User: The target is thioredoxin from Porphyromonas circumdentaria: MGLLLTGSVLQVSCQNKSKNSKEAVSNQEDVSYIKEIDAAFMKEHIFDYEKNPTQFVYKGNKPAVIDFYANWCGPCRQLAPKLERVINSYNGEIILYKVNVDNNRELAARFAVESIPMVLFIPIGDTPYQTMGNLPEATIKEYIEKILPKKN
The starting design is a 91-residue minibinder: QKKYSKEEIIKEIKKYAKEVIEKIGNDFSLRVPPDDDDVYYLDVREDDDGELEIKFYSPKSGEIDEDEEFEKVLKKFLKFLKKILKKLKKQ

Here is the predicted structure of the unmutated complex.
């Protein structure tokens, strides 16, 4: 097991992780880690609720967050900047999808959205977490850490 | 006539909304589509003094023109609050 020279290659990967975090913060404010979506996009890229009417089957290859909101919703307006700031800090490891429930009534009905903001935190290959209301930033981070892949 | 005046319904809404916000710890809104034409929203938050603030909004207008229609919407809000609270109390 004296392959720590091979481990040196792994440590280079760790240093790249640190650099990516810094660069994401400094240069990425307009990068599309945040996408406004509709029912067609949901079915094609995230979850085809017509093919899977009773079970959430995630189609994406990255962890994701879905924010179901409305424009006039006061708590939604308070949540949005916190959620976007936190998502951007992960440098593309997570995608934020935004669904305006007034413009996407099919999605609001399919996901039974009665209270807003409703946020789904979607890991790869496991059950999403669902939350209600204007989450504190620390809570957003806690859920995001739960959905990130656990790589050594 | 049990007289669920608007004031009495709003008082009940505040009561249940306070219970919900205490259990979830977050401000929230309810969305009640009465039909395909209208959507009504209820914002629930706590102000800096810990007092409950409730705001009603309709995107179609800023005001409710018909008192009877607004009363129906208030009853739907109350029904939704009770439903949410019941789900929260299951644990």
């Amino acid at each position: 097991m004296g392959l720590l020279l091979t481990g040196s290659v792994l440590q280079v990967s760790c240093q790249n992780k640190s650099k990516n975090s810094k660069e994401a913060v400094s240069n990425q404010e307009d990068v599309s880690y945040i996408k406004e979506i509709d029912a067609a996009f949901m079915k094609e890229h995230i979850f085809d609720y017509e093919k899977n009417p009773t079970q959430f089957v995630y189609k994406g290859n990255k962890p994701a967050v879905i924010d179901f909101y409305a424009n006039w919703c006061g708590p939604c307006r308070q949540l949005a900047p916190k959620l976007e700031r936190v998502i951007n800090s992960y440098n593309g490891e997570i995608i934020l999808y935004k669904v305006n429930v007034d413009n996407n009534r099919e999605l609001a009905a399919r996901f039974a959205v009665e209270s807003i903001p409703m946020v789904l935190f979607i890991p790869i290959g496991d059950t999403p977490y669902q939350t209600m209301g204007n989450l504190p930033e620390a809570t957003i981070k806690e859920y995001i850490e739960k959905i990130l892949p656990k790589k050594n | 006539q049990k007289k669920y005046s608007k004031e009495e319904i709003i008082k009940e809404i505040k009561k249940y909304a306070k219970e919900v916000i205490e259990k979830i710890g977050n401000d929230f809104s309810l969305r009640v589509p009465p039909d395909d034409d209208d959507v009504y929203y209820l914002d629930v938050r706590e102000d800096d003094d810990g007092e409950l603030e409730i705001k009603f909004y309709s995107p179609k207008s800023g005001e409710i023109d018909e008192d009877e229609e607004f009363e129906k919407v208030l009853k739907k809000f109350l029904k939704f609050l009770k439903k949410i609270l019941k789900k929260l109390k299951k644990q």
How does it sit on the target?

Expert: Its first strand pairs with a target loop, binder S29 and R31 making backbone hydrogen bonds to target I116 and E114. Binder Y41 and Y57 lie against target W72, while binder I24, F28 and I84 gather around target M132. These structures are computed rather than measured, as is every judgment of whether a mutation helps, harms or preserves binding.

User: Claim: a variant with N26I, D43W, Y57M and K83H binds about as well as this baseline. True or false?

Expert: False; it is predicted to bind far worse. Binder loop residue N26 and strand residue D43 normally hydrogen-bond to the target backbone at M132 and G74. Binder Y57 meets target W72, and binder K83 pairs with target E114. The variant cannot be placed reliably, so no single loss can be blamed.

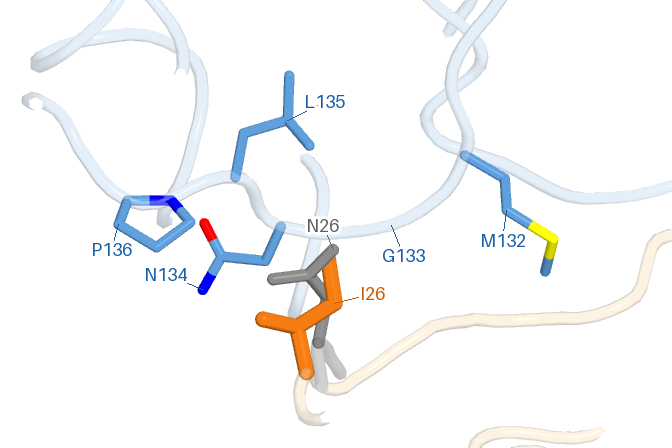
N26I is shown near target M132 to P136, with the old side chain gray, the new one orange and target residues blue. Here and below, any dashes link polar atoms that lie close in one sampled model; some don't hold up in repeat predictions, and the text doesn't count them.

User: Could V39Y and P59F give the binder a tighter hold?

Expert: No, the predicted hold is looser. In the baseline's loops, V39 grazes target D102 and R105, and P59 grazes target W72. Aromatic rings may be too bulky here, but the variant's position is too uncertain to tell.

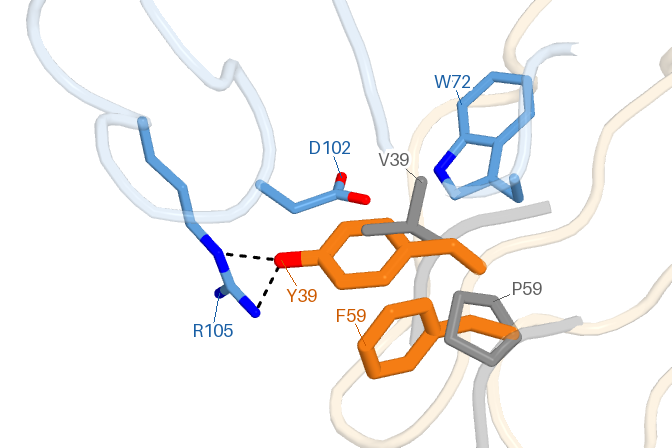
V39Y and P59F are shown with target W72, D102 and R105.

User: Do I24V, S29I and Y41E weaken or strengthen the association?

Expert: They are predicted to weaken it greatly. Binder Y41, on the second strand, rests against target A70, W72 and I116 and hydrogen-bonds to target D102. Glutamate removes the ring and might repel that aspartate. Shortening binder I24 or enlarging S29 could also matter, and no dependable placement settles it.

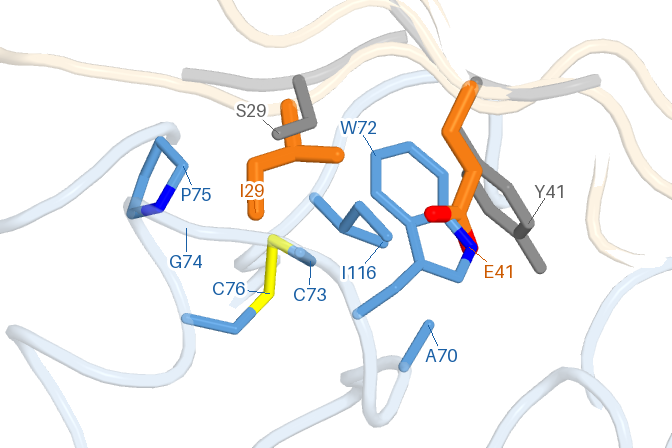
S29I and Y41E, laid onto the baseline pose, are shown near target A70, W72 and I116.

User: Estimate whether L42R with K83G improves, impairs or maintains binding.

Expert: It is expected to impair binding severely. Binder strand residue L42 has no regular target contact, while glycine at 83 removes the charge that pairs with target E114 and may destabilize the second helix. The new contacts are unresolved.

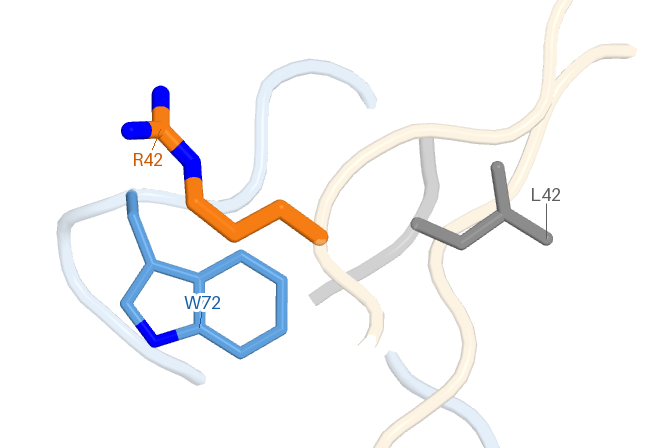
L42R is shown with target W72.

User: Claim: Y41F with Y57H binds about as well as the baseline. True or false?

Expert: False; modelled binding is worse. Both binder tyrosines lean on target W72 from strands. Phenylalanine lacks the hydroxyl for bonding to target D102, and histidine offers a smaller, more polar ring. Either might explain it, though the variant has no trustworthy placement.

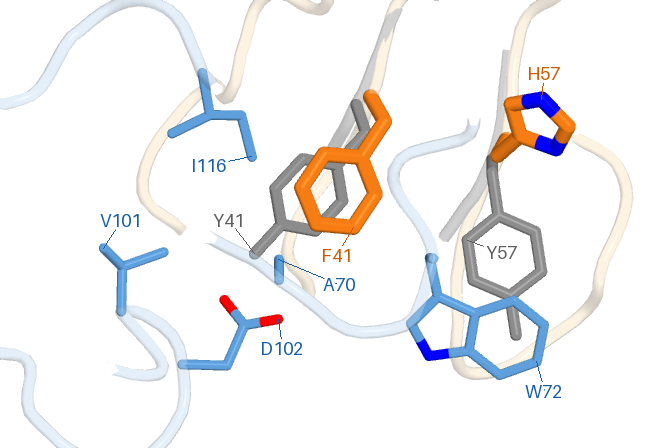
Y41F and Y57H are shown near target W72, D102 and I116.

User: Could V20L and D43V tighten the hold?

Expert: No, the computed hold is far looser. Binder V20, in the first helix, only brushes target M132. Valine at binder position 43 cannot reproduce the side-chain hydrogen bond to target G74, a plausible cost, although how this variant sits is unclear.

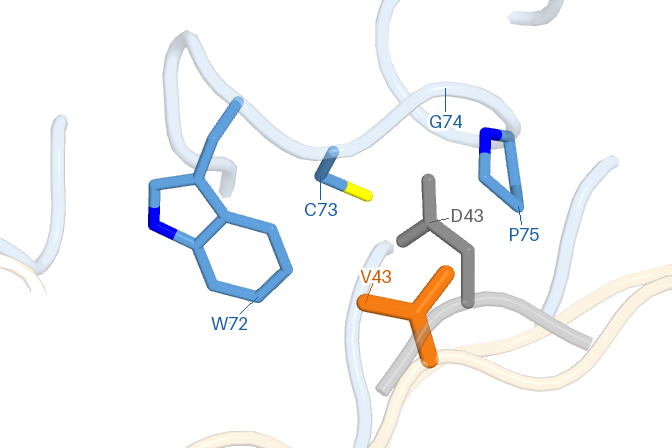
D43V is shown beside target W72, C73, G74 and P75.

User: Do F80K and K83R weaken or strengthen the association?

Expert: They strengthen it in the prediction, and both enter the baseline. On the binder's second helix, R83 keeps the salt bridge to target E114, which K80 only skims where phenylalanine pressed against it. Extra positive charge may suit that glutamate. Elsewhere, binder S29 gains contact with target P75, and binder R31 loses its backbone bond to target E114.

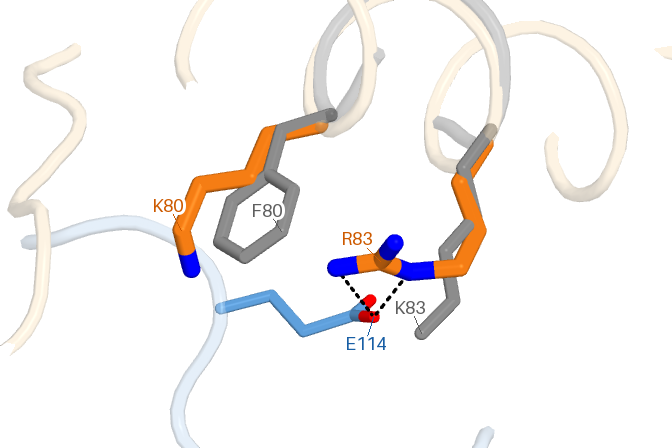
K83R and F80K are shown with target E114.

User: Estimate what E19K, E22D, R31I and R83K do to binding.

Expert: They are predicted to impair it greatly. Binder I31 regains the backbone bond to target E114 and touches target I116, but gives up arginine's contact with target V101 and salt bridge to target D102. That may be a poor trade. Binder K83 still pairs with target E114, and first-helix positions 19 and 22 stay out of steady contact.

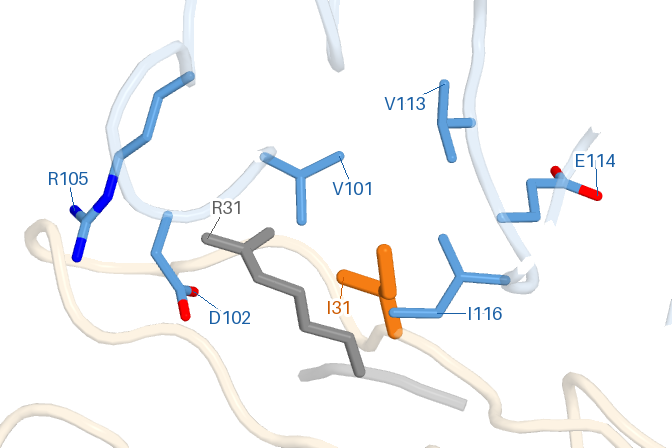
R31I is shown among target V101, D102, R105, E114 and I116.

User: Claim: P34A, Y41W and D43N leave binding about equal. True or false?

Expert: False; predicted binding is far worse. Binder loop residue P34 normally rests on target R105. On the binder's second strand, tryptophan may crowd the space beside target W72, and asparagine may alter the bond to target G74. With no reliable placement, these remain guesses.

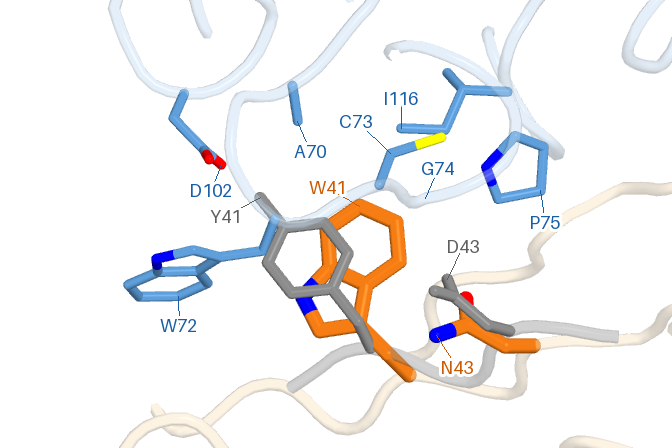
Y41W and D43N are shown near target W72, G74, P75 and D102.

User: Could D27N and S29T give a tighter hold?

Expert: No, a much looser one is predicted. Binder N27 and T29 keep their backbone bonds to target N134 and I116, but T29 lacks serine's contacts with target C73 and P75. Binder N26 and D43 also lose their hydrogen bonds to the target backbone, perhaps outweighing a new salt bridge from binder K80 to target E114.

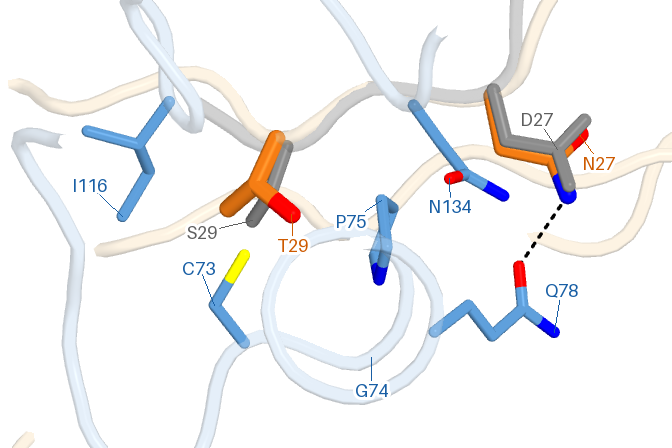
S29T and D27N are shown with target C73, P75, I116 and N134.

User: Do F28T, K80R, R83G and K87G weaken or strengthen the association?

Expert: They weaken the modelled association. The glycines remove the salt bridges from binder R83 and K87 to target E114, and binder R80 makes no lasting contact in their place. The binder shifts, and its T28 hydrogen-bonds to the backbone of target I116, apparently without making up the loss.

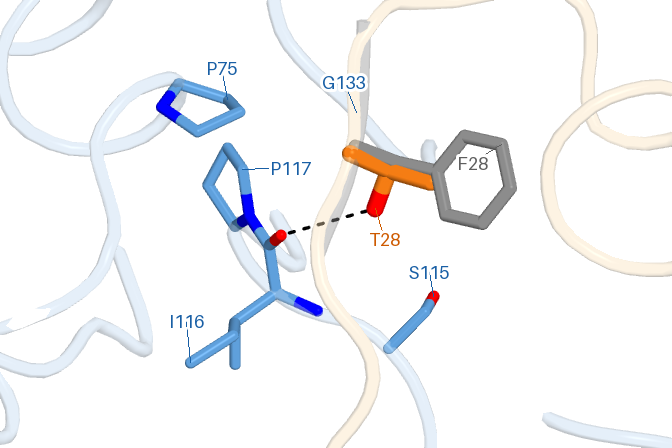
F28T is shown near target P75, S115, I116 and G133.

User: Estimate the effect of K14R, D27N, R31Y and P33R.

Expert: They are expected to improve binding, and all join the baseline. Binder Y31 settles against target W72, V101 and I116, while binder loop residue R33 takes over the salt bridge to target D102, despite lying near target R105. As the pose shifts, binder D36 pairs with R105. The gain may come from covering a hydrophobic patch while preserving the charge pair. Binder N27 keeps aspartate's contacts, and R14 has no steady ones.

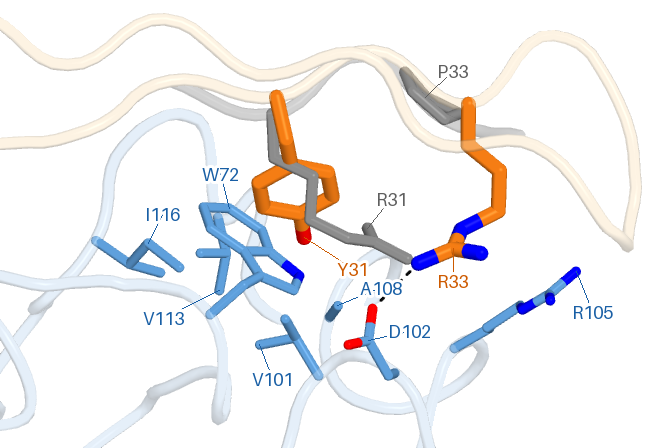
R31Y and P33R are shown near target W72, V101, D102 and R105, with the old binder laid onto the new pose.

User: Claim: R33Q, Y41I, S58N and E63K leave binding about equal. True or false?

Expert: False; computed binding is worse. Neutral binder Q33 only grazes target D102 and R105, so the missing salt bridge is a likely contributor. Binder I41 still meets target W72, and binder positions 58 and 63 make no consistent contact before or after.

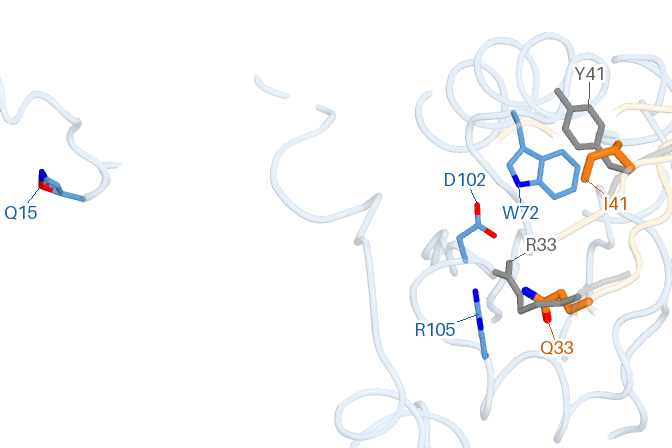
R33Q and Y41I are shown with target W72, D102 and R105.

User: Could S29T, E68P and K80I tighten the hold?

Expert: Yes, the predicted hold is tighter, and this becomes the baseline. Binder T29 adds contact with target W72, and binder I80 lies against target E114, while loop residue P68 stays off the interface. In the shifted pose, binder Y31 hydrogen-bonds to the backbone of target V113 and E114. S29T also appears in an earlier losing round, so its value may depend on its neighbors.

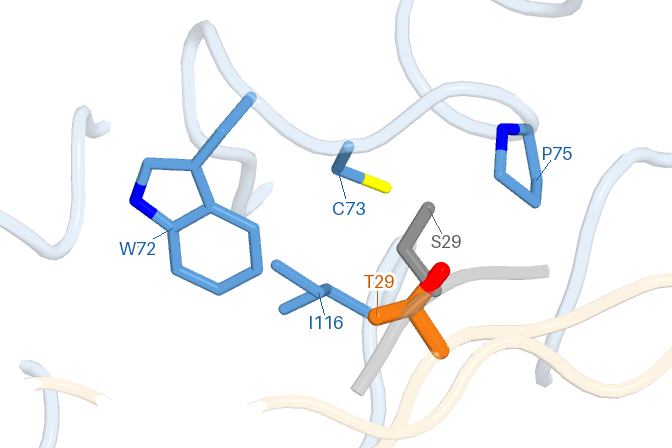
S29T is shown with target W72, C73, P75 and I116.

User: Do F28L, E53I, F70W and I84T weaken or strengthen the association?

Expert: Neither, by prediction, so the baseline stays. Binder L28 touches target S115 instead of M132, but binder T84 still reaches M132 and binder L88 joins it, possibly compensating. Binder N26 moves its hydrogen bond from target M132 to N134, and binder positions 53 and 70 remain without steady contact.

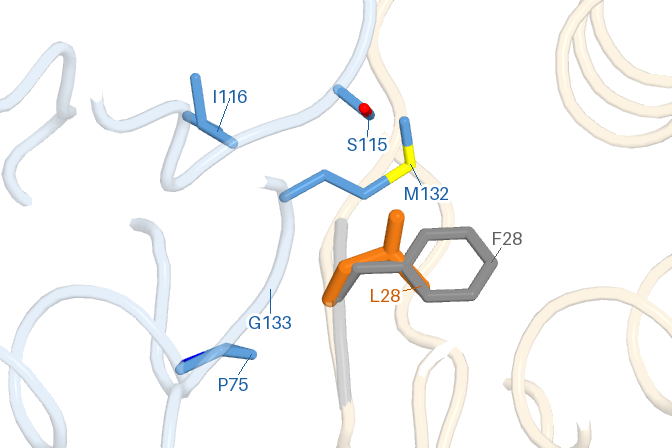
F28L is shown near target S115, I116 and M132.

User: Estimate whether K23I with V32A improves, impairs or maintains binding.

Expert: It is predicted to impair binding greatly. Neither binder position, in the first helix and first strand respectively, holds a target contact before or after, so direct contacts do not explain it. The pose shifts, and binder N26 loses its bond to target M132 while binder Y31 loses packing against target V113, suggesting an indirect effect.

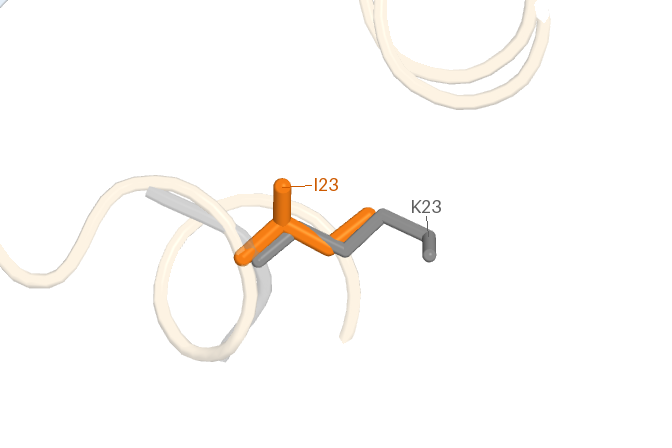
K23I is shown with the old binder laid onto the new pose and no target residue close enough to draw.

User: Which design comes out best?

Expert: The one carrying K14R, D27N, S29T, R31Y, P33R, E68P, F80I and K83R relative to the start. It is predicted to bind far better than the starting design, with a confidently modelled interface.
Its sequence is: QKKYSKEEIIKEIRKYAKEVIEKIGNNFTLYVRPDDDDVYYLDVREDDDGELEIKFYSPKSGEIDEDPEFEKVLKKFLKILKRILKKLKKQ

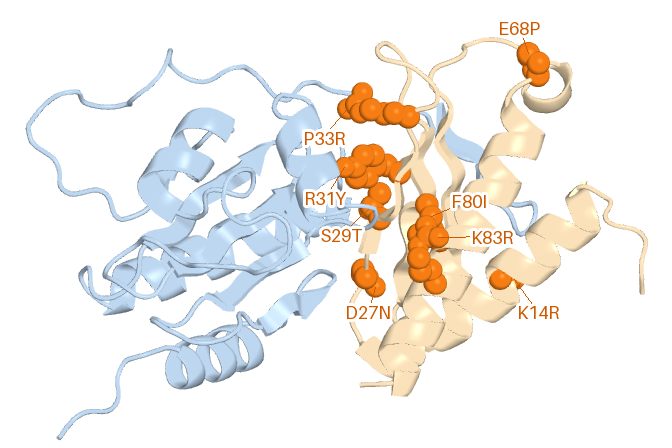
The whole final complex shows the target in pale blue, the binder in pale orange and side chains that differ from the start as orange spheres.

User: What does this target want from a binder?

Expert: The predictions favor a strand that pairs with the backbone of target E114 and I116, with a small hydroxyl-bearing side chain at binder position 29 and tyrosine at 31 covering target W72, V101 and I116. They favor complementary charges around it: binder R33 for target D102, binder D36 for target R105, and binder R83 for target E114, with binder I80 alongside. Binder Y41 adds contact with target W72, and binder N26 and N27 hydrogen-bond to the target backbone at M132 and N134. Hydrophobic binder I24, F28 and I84 surround target M132, with some latitude at 28 and 84.

They disfavor variants that remove the positive partner of target D102, put glycine at binder position 83, or replace binder Y41 or D43, and even mutations off the interface can be costly. Every round combines mutations, so each of these preferences is an inference.